The target is a PucR family transcriptional regulator from Candidatus Hakubella thermalkaliphila: MSVTVRDVLSLEVMKPAKLLAGKDGLGRKVRWVHVSDVPEPTRWLVGEEFILTNAVCISHEEALQEKFIYELESINAAGVAISCGGPFLKHVTEGMKRIANSFSLPLIELPWELRFVDIY

The starting minibinder is: MDELEEMKEEIIKMIERFEKMMEEAKKEAKEDDDDKKYFEYLYQQYLLKALAIVIQYELIELAQA

Modelled complex:
Amino acid sequence: MSVTVRDVLSLEVMKPAKLLAGKDGLGRKVRWVHVSDVPEPTRWLVGEEFILTNAVCISHEEALQEKFIYELESINAAGVAISCGGPFLKHVTEGMKRIANSFSLPLIELPWELRFVDIY
Amino acid sequence: MDELEEMKEEIIKMIERFEKMMEEAKKEAKEDDDDKKYFEYLYQQYLLKALAIVIQYELIELAQA
Repeated sequence: MSVTVRDVLSLEVMKPAKLLAGKDGLGRKVRWVHVSDVPEPTRWLVGEEFILTNAVCISHEEALQEKFIYELESINAAGVAISCGGPFLKHVTEGMKRIANSFSLPLIELPWELRFVDIY
Repeated sequence: MDELEEMKEEIIKMIERFEKMMEEAKKEAKEDDDDKKYFEYLYQQYLLKALAIVIQYELIELAQA
């Protein structure tokens, strides 16, 4: 049985998550979950990864943020969740949403403060 | 099953210990914004890694059901 991005979003620990773009891609298969520092070379990724990131390396320039979405699609990522609202990326940008929607790549926003004790 | 619950407990303990370390570091960091950002980055990175582990194990449970 395959697990999808829709399944990831159904998990209790993902309850604080907001799907912001790419909803047509919720059926994408997820084989791996990976924390990535961008703009890290994507050669270590094998595809079908659900990526978690806090966007620290791309938070200062919109062009890098948009390039990151293109790169995720080029490696067949299943989707990406970005922790926003802290000292780096404040919000997922409209440019990122537009690009994610064009690829049907699920783009999810996570709060900066992840409270595991509140979830469990 | 029992191994998943043990992993969840260990993750919670790790997070609680790291939270205490971050609170102590914040008391020592006064007005230095770069130090505050660095500690906040380390804490958030640790939380994201914990979340990735939890998601991966929950997906394994789903795939087996």

The binder's second helix lies across a hydrophobic surface that includes the target's Val13, Met14, Val33, Val35, Leu52 and Phe116, beside a polar patch of Asp37, Asn54 and Ser83. Its first helix reaches the target's Phe116 and Tyr120. Every structure and binding effect here is computed rather than measured, and may be mistaken.

Problem. If Q45T/A52V went into the starting binder, would the predicted complex be more or less stable?

Solution. About equally stable, so neither mutation is kept. Val52 fills out alanine's marginal contact with the target's Val33 and Leu52. Thr45 keeps a hydrogen bond to the target's Asn54 but loses one to Asp37. Gain and loss may cancel.

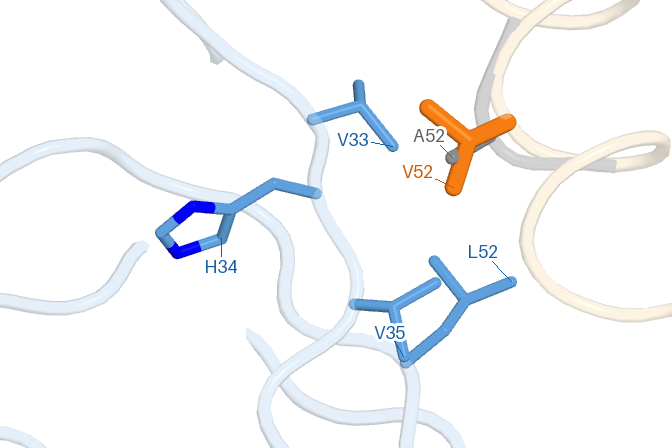
A52V beside the target's Val33, His34, Val35 and Leu52, with the old side chain gray, the new one orange and the target blue. Each close-up shows one of several predicted models, with close polar atoms joined by dashes; the discussion ignores those that don't recur across predictions.

Problem. Determine whether E19R/Q44N retains, exceeds or falls short of the running best's predicted binding.

Solution. It exceeds it, and both mutations carry forward. The shorter Asn44 gives up a hydrogen bond to the target's Trp112 backbone, keeps one to Ser83 and adds one to Asn54. Position 19, on the first helix, has no consistent contact either way. A better polar fit is plausible, though neither mutation is tested alone.

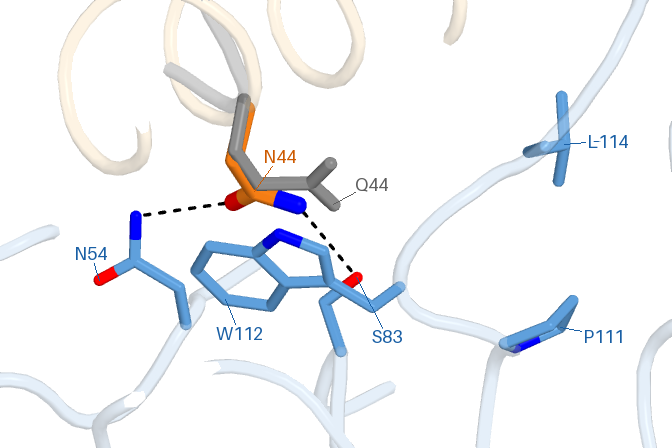
Q44N with the target's Asn54, Ser83 and Trp112.

Problem. Should K37Y/L48F be considered a downgrade in predicted binding?

Solution. Yes, a downgrade. Tyr37 rests on the target's Pro87, as lysine did. Phe48 reaches the target's Ser83 and Leu110 but leaves Asn54, while the binder's Leu51 loses the target's Met14. The ring may be too bulky to let its neighbors settle.

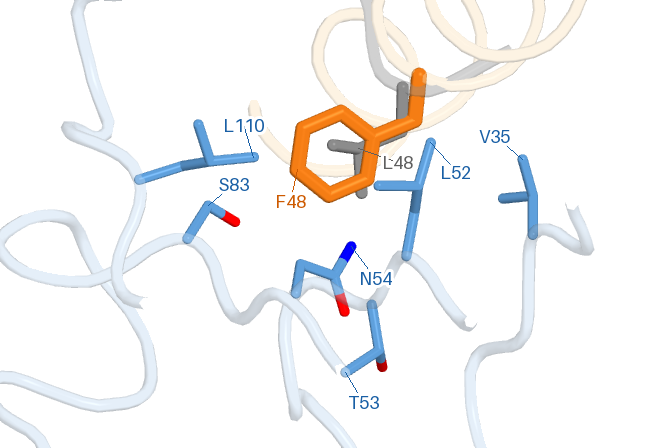
L48F among the target's Val35, Leu52, Thr53, Asn54, Ser83 and Leu110.

Problem. Does N44S/A52V compromise predicted recognition of the target?

Solution. No, recognition improves, and this becomes the running best. Ser44 drops the hydrogen bond to the target's Ser83 but keeps the one to Asn54. Val52 adds the target's Leu52 to its Val33 contact, and the binder's Leu47 and Val54 now meet the target's Phe116. Together, the mutations may seat the helix more snugly.

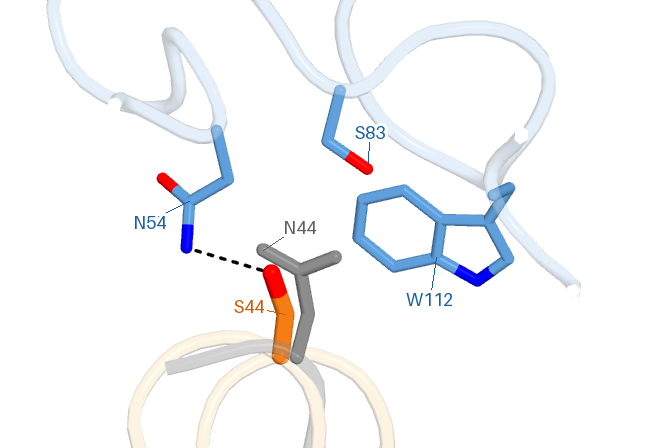
N44S with the target's Asn54, Ser83 and Trp112.

Problem. Would E40W/L47V make the modelled complex more or less stable?

Solution. Much less stable. Trp40 lies against the target's Trp112 but loses glutamate's hydrogen bond to it. The shorter Val47 still touches the target's Leu114 but no longer Phe116. A salt bridge from the binder's Glu16 to the target's Arg115 also disappears. Either mutation could be responsible.

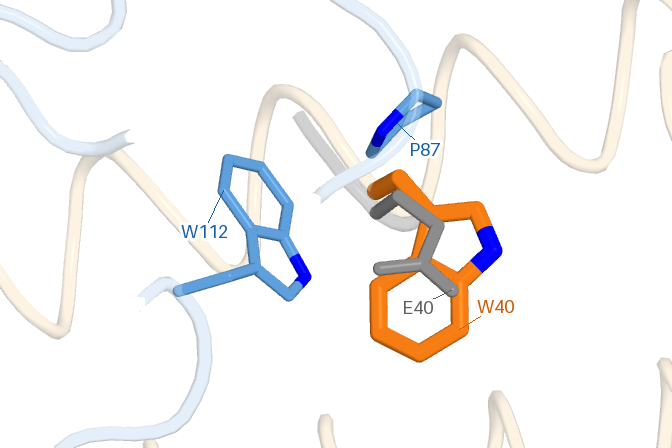
E40W beside the target's Pro87 and Trp112.

Problem. Does Q45T/V54I retain, exceed or fall short of the running best's predicted binding?

Solution. It exceeds it, and both mutations are kept. Thr45 hydrogen-bonds to the target's Asn54, where glutamine was bonding to Asp37. Ile54 brings an extra carbon to the same target partners, Val13 and Phe116, and the binder's Leu51 regains the target's Met14. Fuller packing may help, although Q45T, earlier part of a neutral pair, could contribute too.

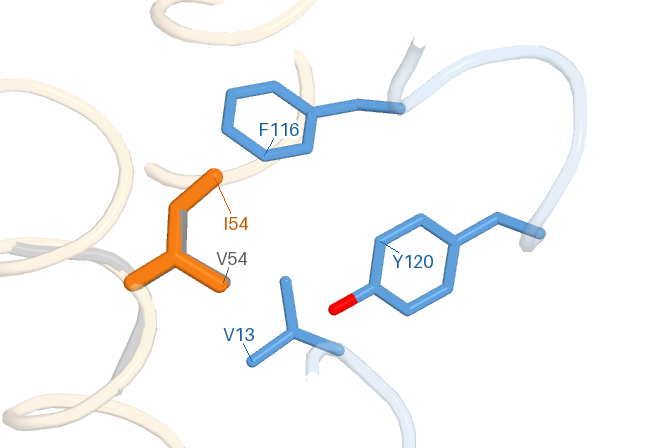
V54I with the target's Val13, Phe116 and Tyr120.

Problem. We would like to know whether E6K/A50I is a predicted downgrade.

Solution. Yes, a large one. Position 6 makes no lasting target contact with either charge. Ile50 meets the target's Phe116, as alanine did, but the binder's Ile12 loses that ring and its Glu16 loses the salt bridge. The extra bulk probably disturbs how the first helix sits.

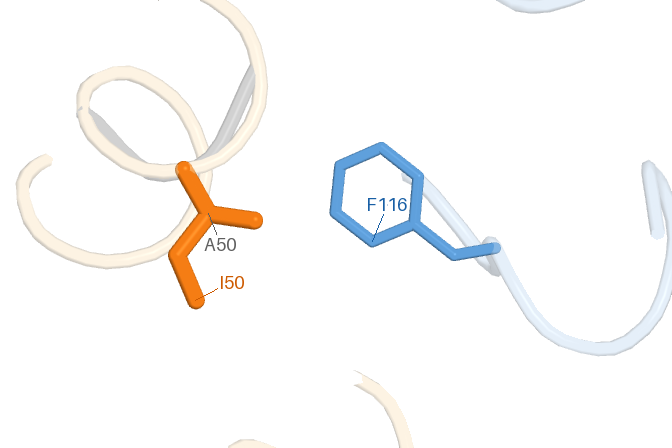
A50I against the target's Phe116.

Problem. Is S44N/A50I expected to compromise recognition?

Solution. Yes, severely. Asn44 adds hydrogen bonds to the target's Ser83 and Trp112 backbone, yet with Ile50 against the target's Phe116, the same first-helix contacts vanish. Asparagine served in an earlier running best, so suspicion falls on isoleucine.

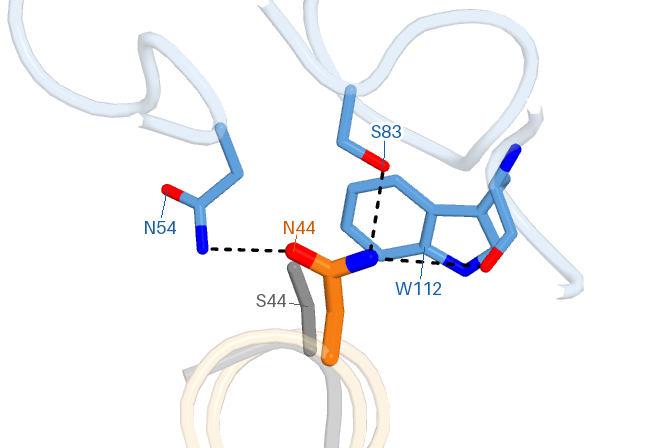
S44N with the target's Asn54, Ser83 and Trp112.

Problem. With A50I/A63I, would the predicted complex be more or less stable?

Solution. Far less stable. Near the binder's C-terminus, Ile63 reaches the target's Val3, where alanine only grazed Met1. Ile50 again meets the target's Phe116, and the binder loses both the salt bridge and Ile12's contact with the target's Tyr120. Added packing at the edge does not appear to compensate.

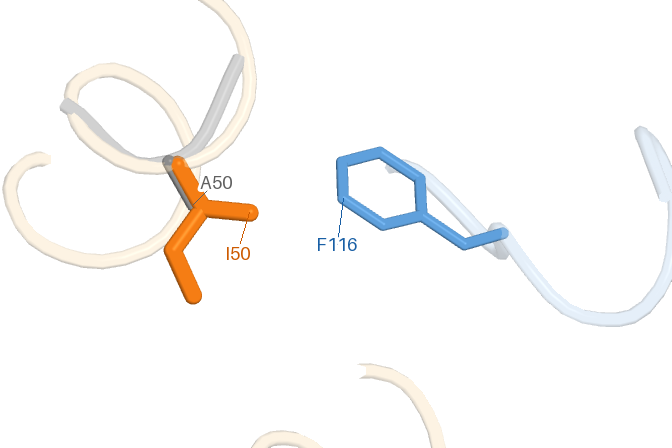
A50I beside the target's Phe116.

Problem. Determine how R19Y/E40T compares with the running best in predicted binding.

Solution. It roughly retains it, and the running best stands. Arg19 now lies against the target's Arg115, and tyrosine keeps that contact without the like charge. Thr40 removes a negative charge near the target's Glu113 while preserving the Pro87 contact and Trp112 hydrogen bond. Relieving these repulsions brings no evident gain, perhaps because water already screens them.

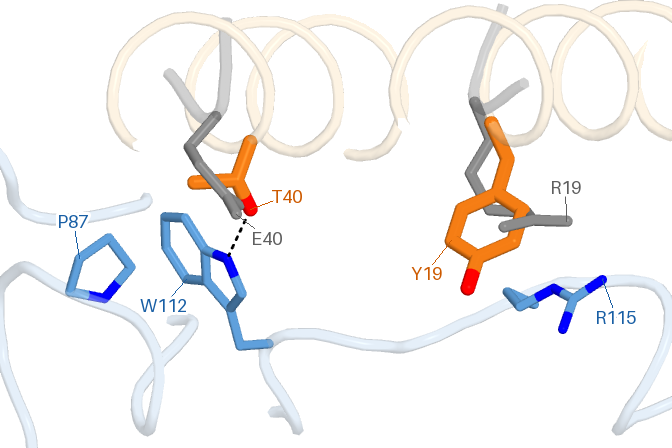
E40T and R19Y with the target's Pro87, Trp112 and Arg115.

Problem. Should E40H/I55Y count as a predicted downgrade?

Solution. Yes, a steep one, with no reliable placement of the binder and thus no new contacts to read. Glu40 had hydrogen-bonded to the target's Trp112, and Ile55 had nestled among the target's Leu11, Met14 and Val33. A large, polar-tipped tyrosine might not fit there, but that is conjecture.

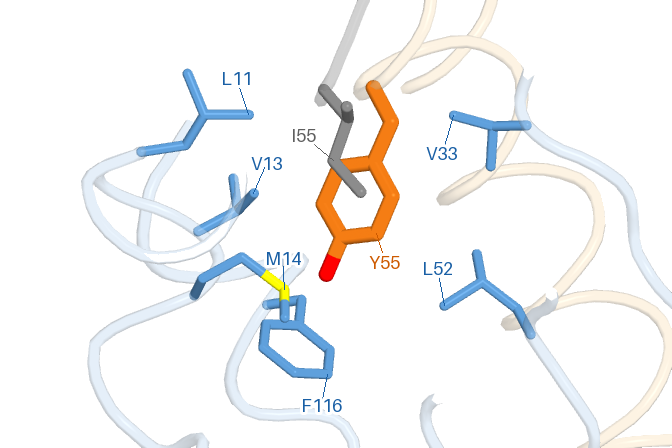
I55Y with the target's Leu11, Val13, Met14, Val33, Leu52 and Phe116.

Problem. Does A50I/Q56E compromise modelled recognition?

Solution. Yes, badly. Position 56 only brushes the target's Val33, as glutamine or glutamate. With Ile50 on the target's Phe116, the first helix again loses its salt bridge and its Ile12 contact with the target's Tyr120, which suggests crowding at position 50.

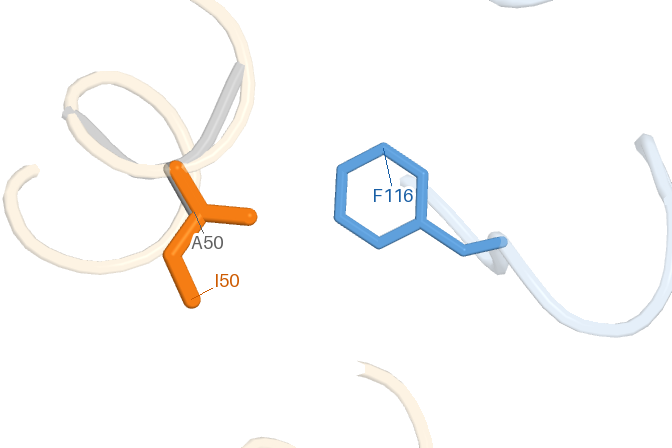
A50I next to the target's Phe116.

Problem. If L48V/V52E went into the binder, would the predicted complex gain or lose stability?

Solution. It would lose a great deal. Val48 no longer reaches the target's Leu52 and Thr53. Glu52 gains a hydrogen bond to the target's Val35 backbone, but loses the target's Leu52 and sets a charge beside Val33. Both changes plausibly weaken the hydrophobic center.

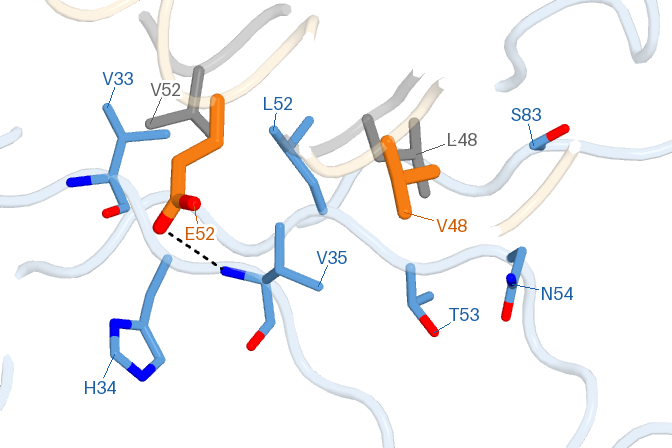
L48V and V52E with the target's Val33, His34, Val35, Leu52, Thr53 and Asn54.

Problem. Does E40W/L51I retain, exceed or fall short of the running best's predicted binding?

Solution. It falls far short. Trp40 again forfeits the hydrogen bond to the target's Trp112. Ile51, branching closer to the backbone than leucine, trades the target's Met14 for Leu114, and the binder's Ala50 leaves the target's Phe116. Lost bonding or altered shape could each account for this.

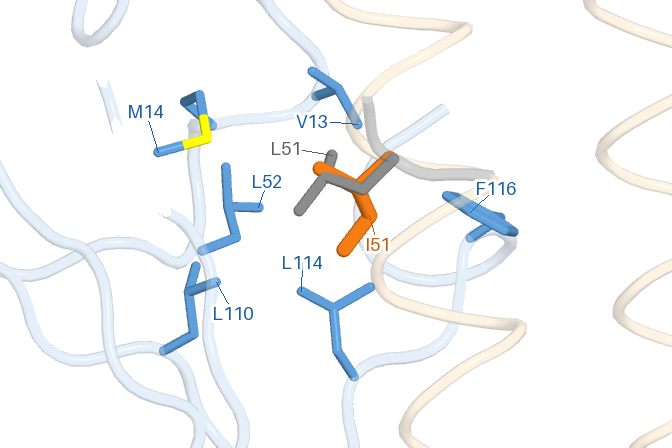
L51I among the target's Val13, Met14, Leu52, Leu114 and Phe116.

Problem. We would like to know whether T45A/E58V is a downgrade in predicted binding.

Solution. Yes, a major one. Ala45 cannot keep threonine's hydrogen bond to the target's Asn54. Glu58 had bonded to the target's Tyr120 and the backbone of Glu12 and Val13, whereas valine merely touches Leu11. Removing polar anchors at two distant spots is the likely cost.

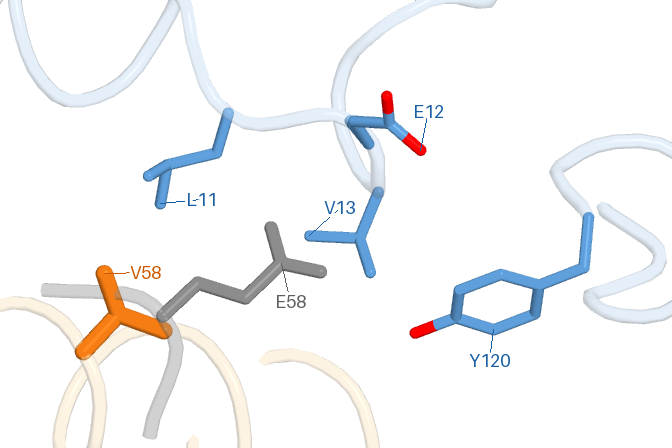
E58V with the target's Leu11, Glu12, Val13 and Tyr120.

Problem. Is recognition predicted to suffer with K37L/A50I?

Solution. Yes, greatly. Leu37 adds the target's Phe88 to lysine's Pro87 contact. Ile50 sits on the target's Phe116, and the salt bridge breaks once more. A50I is never tested alone, but its poor showing with every partner strongly implicates it.

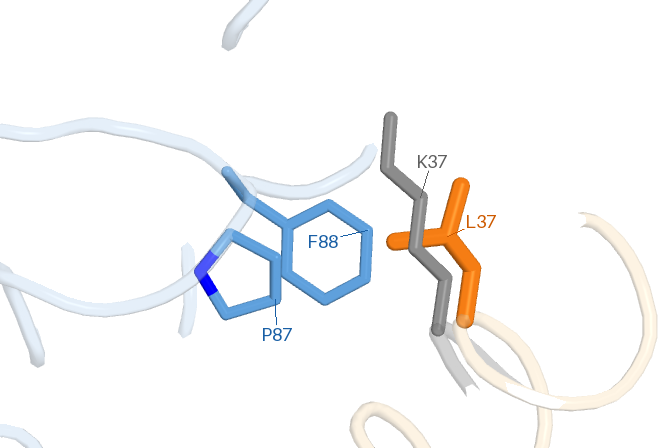
K37L beside the target's Pro87 and Phe88.

Problem. Would A50P/E58T leave the modelled complex more or less stable?

Solution. Much less stable, and the binder's position is too uncertain to assign contacts. Proline, replacing the alanine against the target's Phe116, tends to break a helix. Threonine may be too short for Glu58's hydrogen bonds to the target. Both explanations rest on general chemistry.

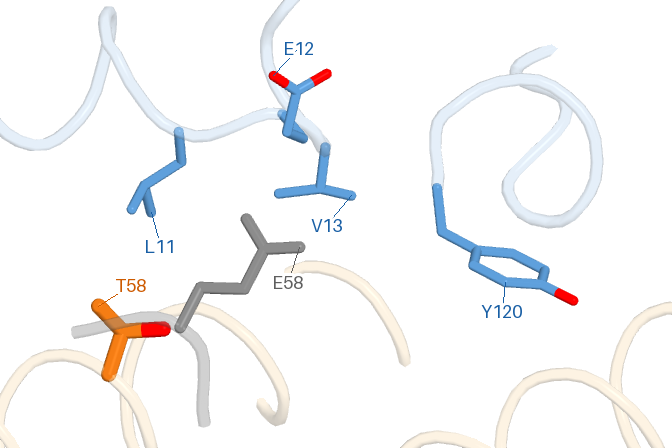
E58T with the target's Leu11, Glu12, Val13 and Tyr120.

The best design overall carries E19R/Q44S/Q45T/A52V/V54I and is predicted to bind far better than the start, with a confidently modelled interface: MDELEEMKEEIIKMIERFRKMMEEAKKEAKEDDDDKKYFEYLYSTYLLKALVIIIQYELIELAQA

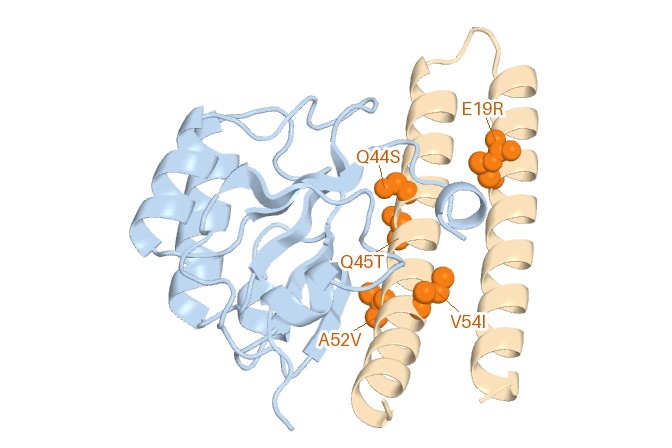
The final complex, with the target pale blue, the binder pale orange and the side chains that differ from the start as orange spheres.

What, then, does this target want? The predictions favor a closely fitted aliphatic face on the binder's second helix: leucine at 47, 48 and 51, valine at 52, and isoleucine at 54 and 55. These cover the target's Val13, Met14, Val33, Val35, Leu52 and Phe116. Binder position 50 appears to need something as small as alanine, leaving room for the first helix to reach the target's Phe116 and Arg115.

Around that face, the predictions favor small hydroxyl side chains at binder positions 44 and 45 for the target's Asn54, glutamate or threonine at 40 for its Trp112, and glutamate at 58 for its Tyr120 and the backbone of Glu12 and Val13. Because mutations come in pairs, these preferences are inferences. With that caution, they argue against bulk or proline at binder position 50, rings at 40, 48 or 55, shorter side chains at 47 or 48, a charge at 52, and stripping away the polar anchors.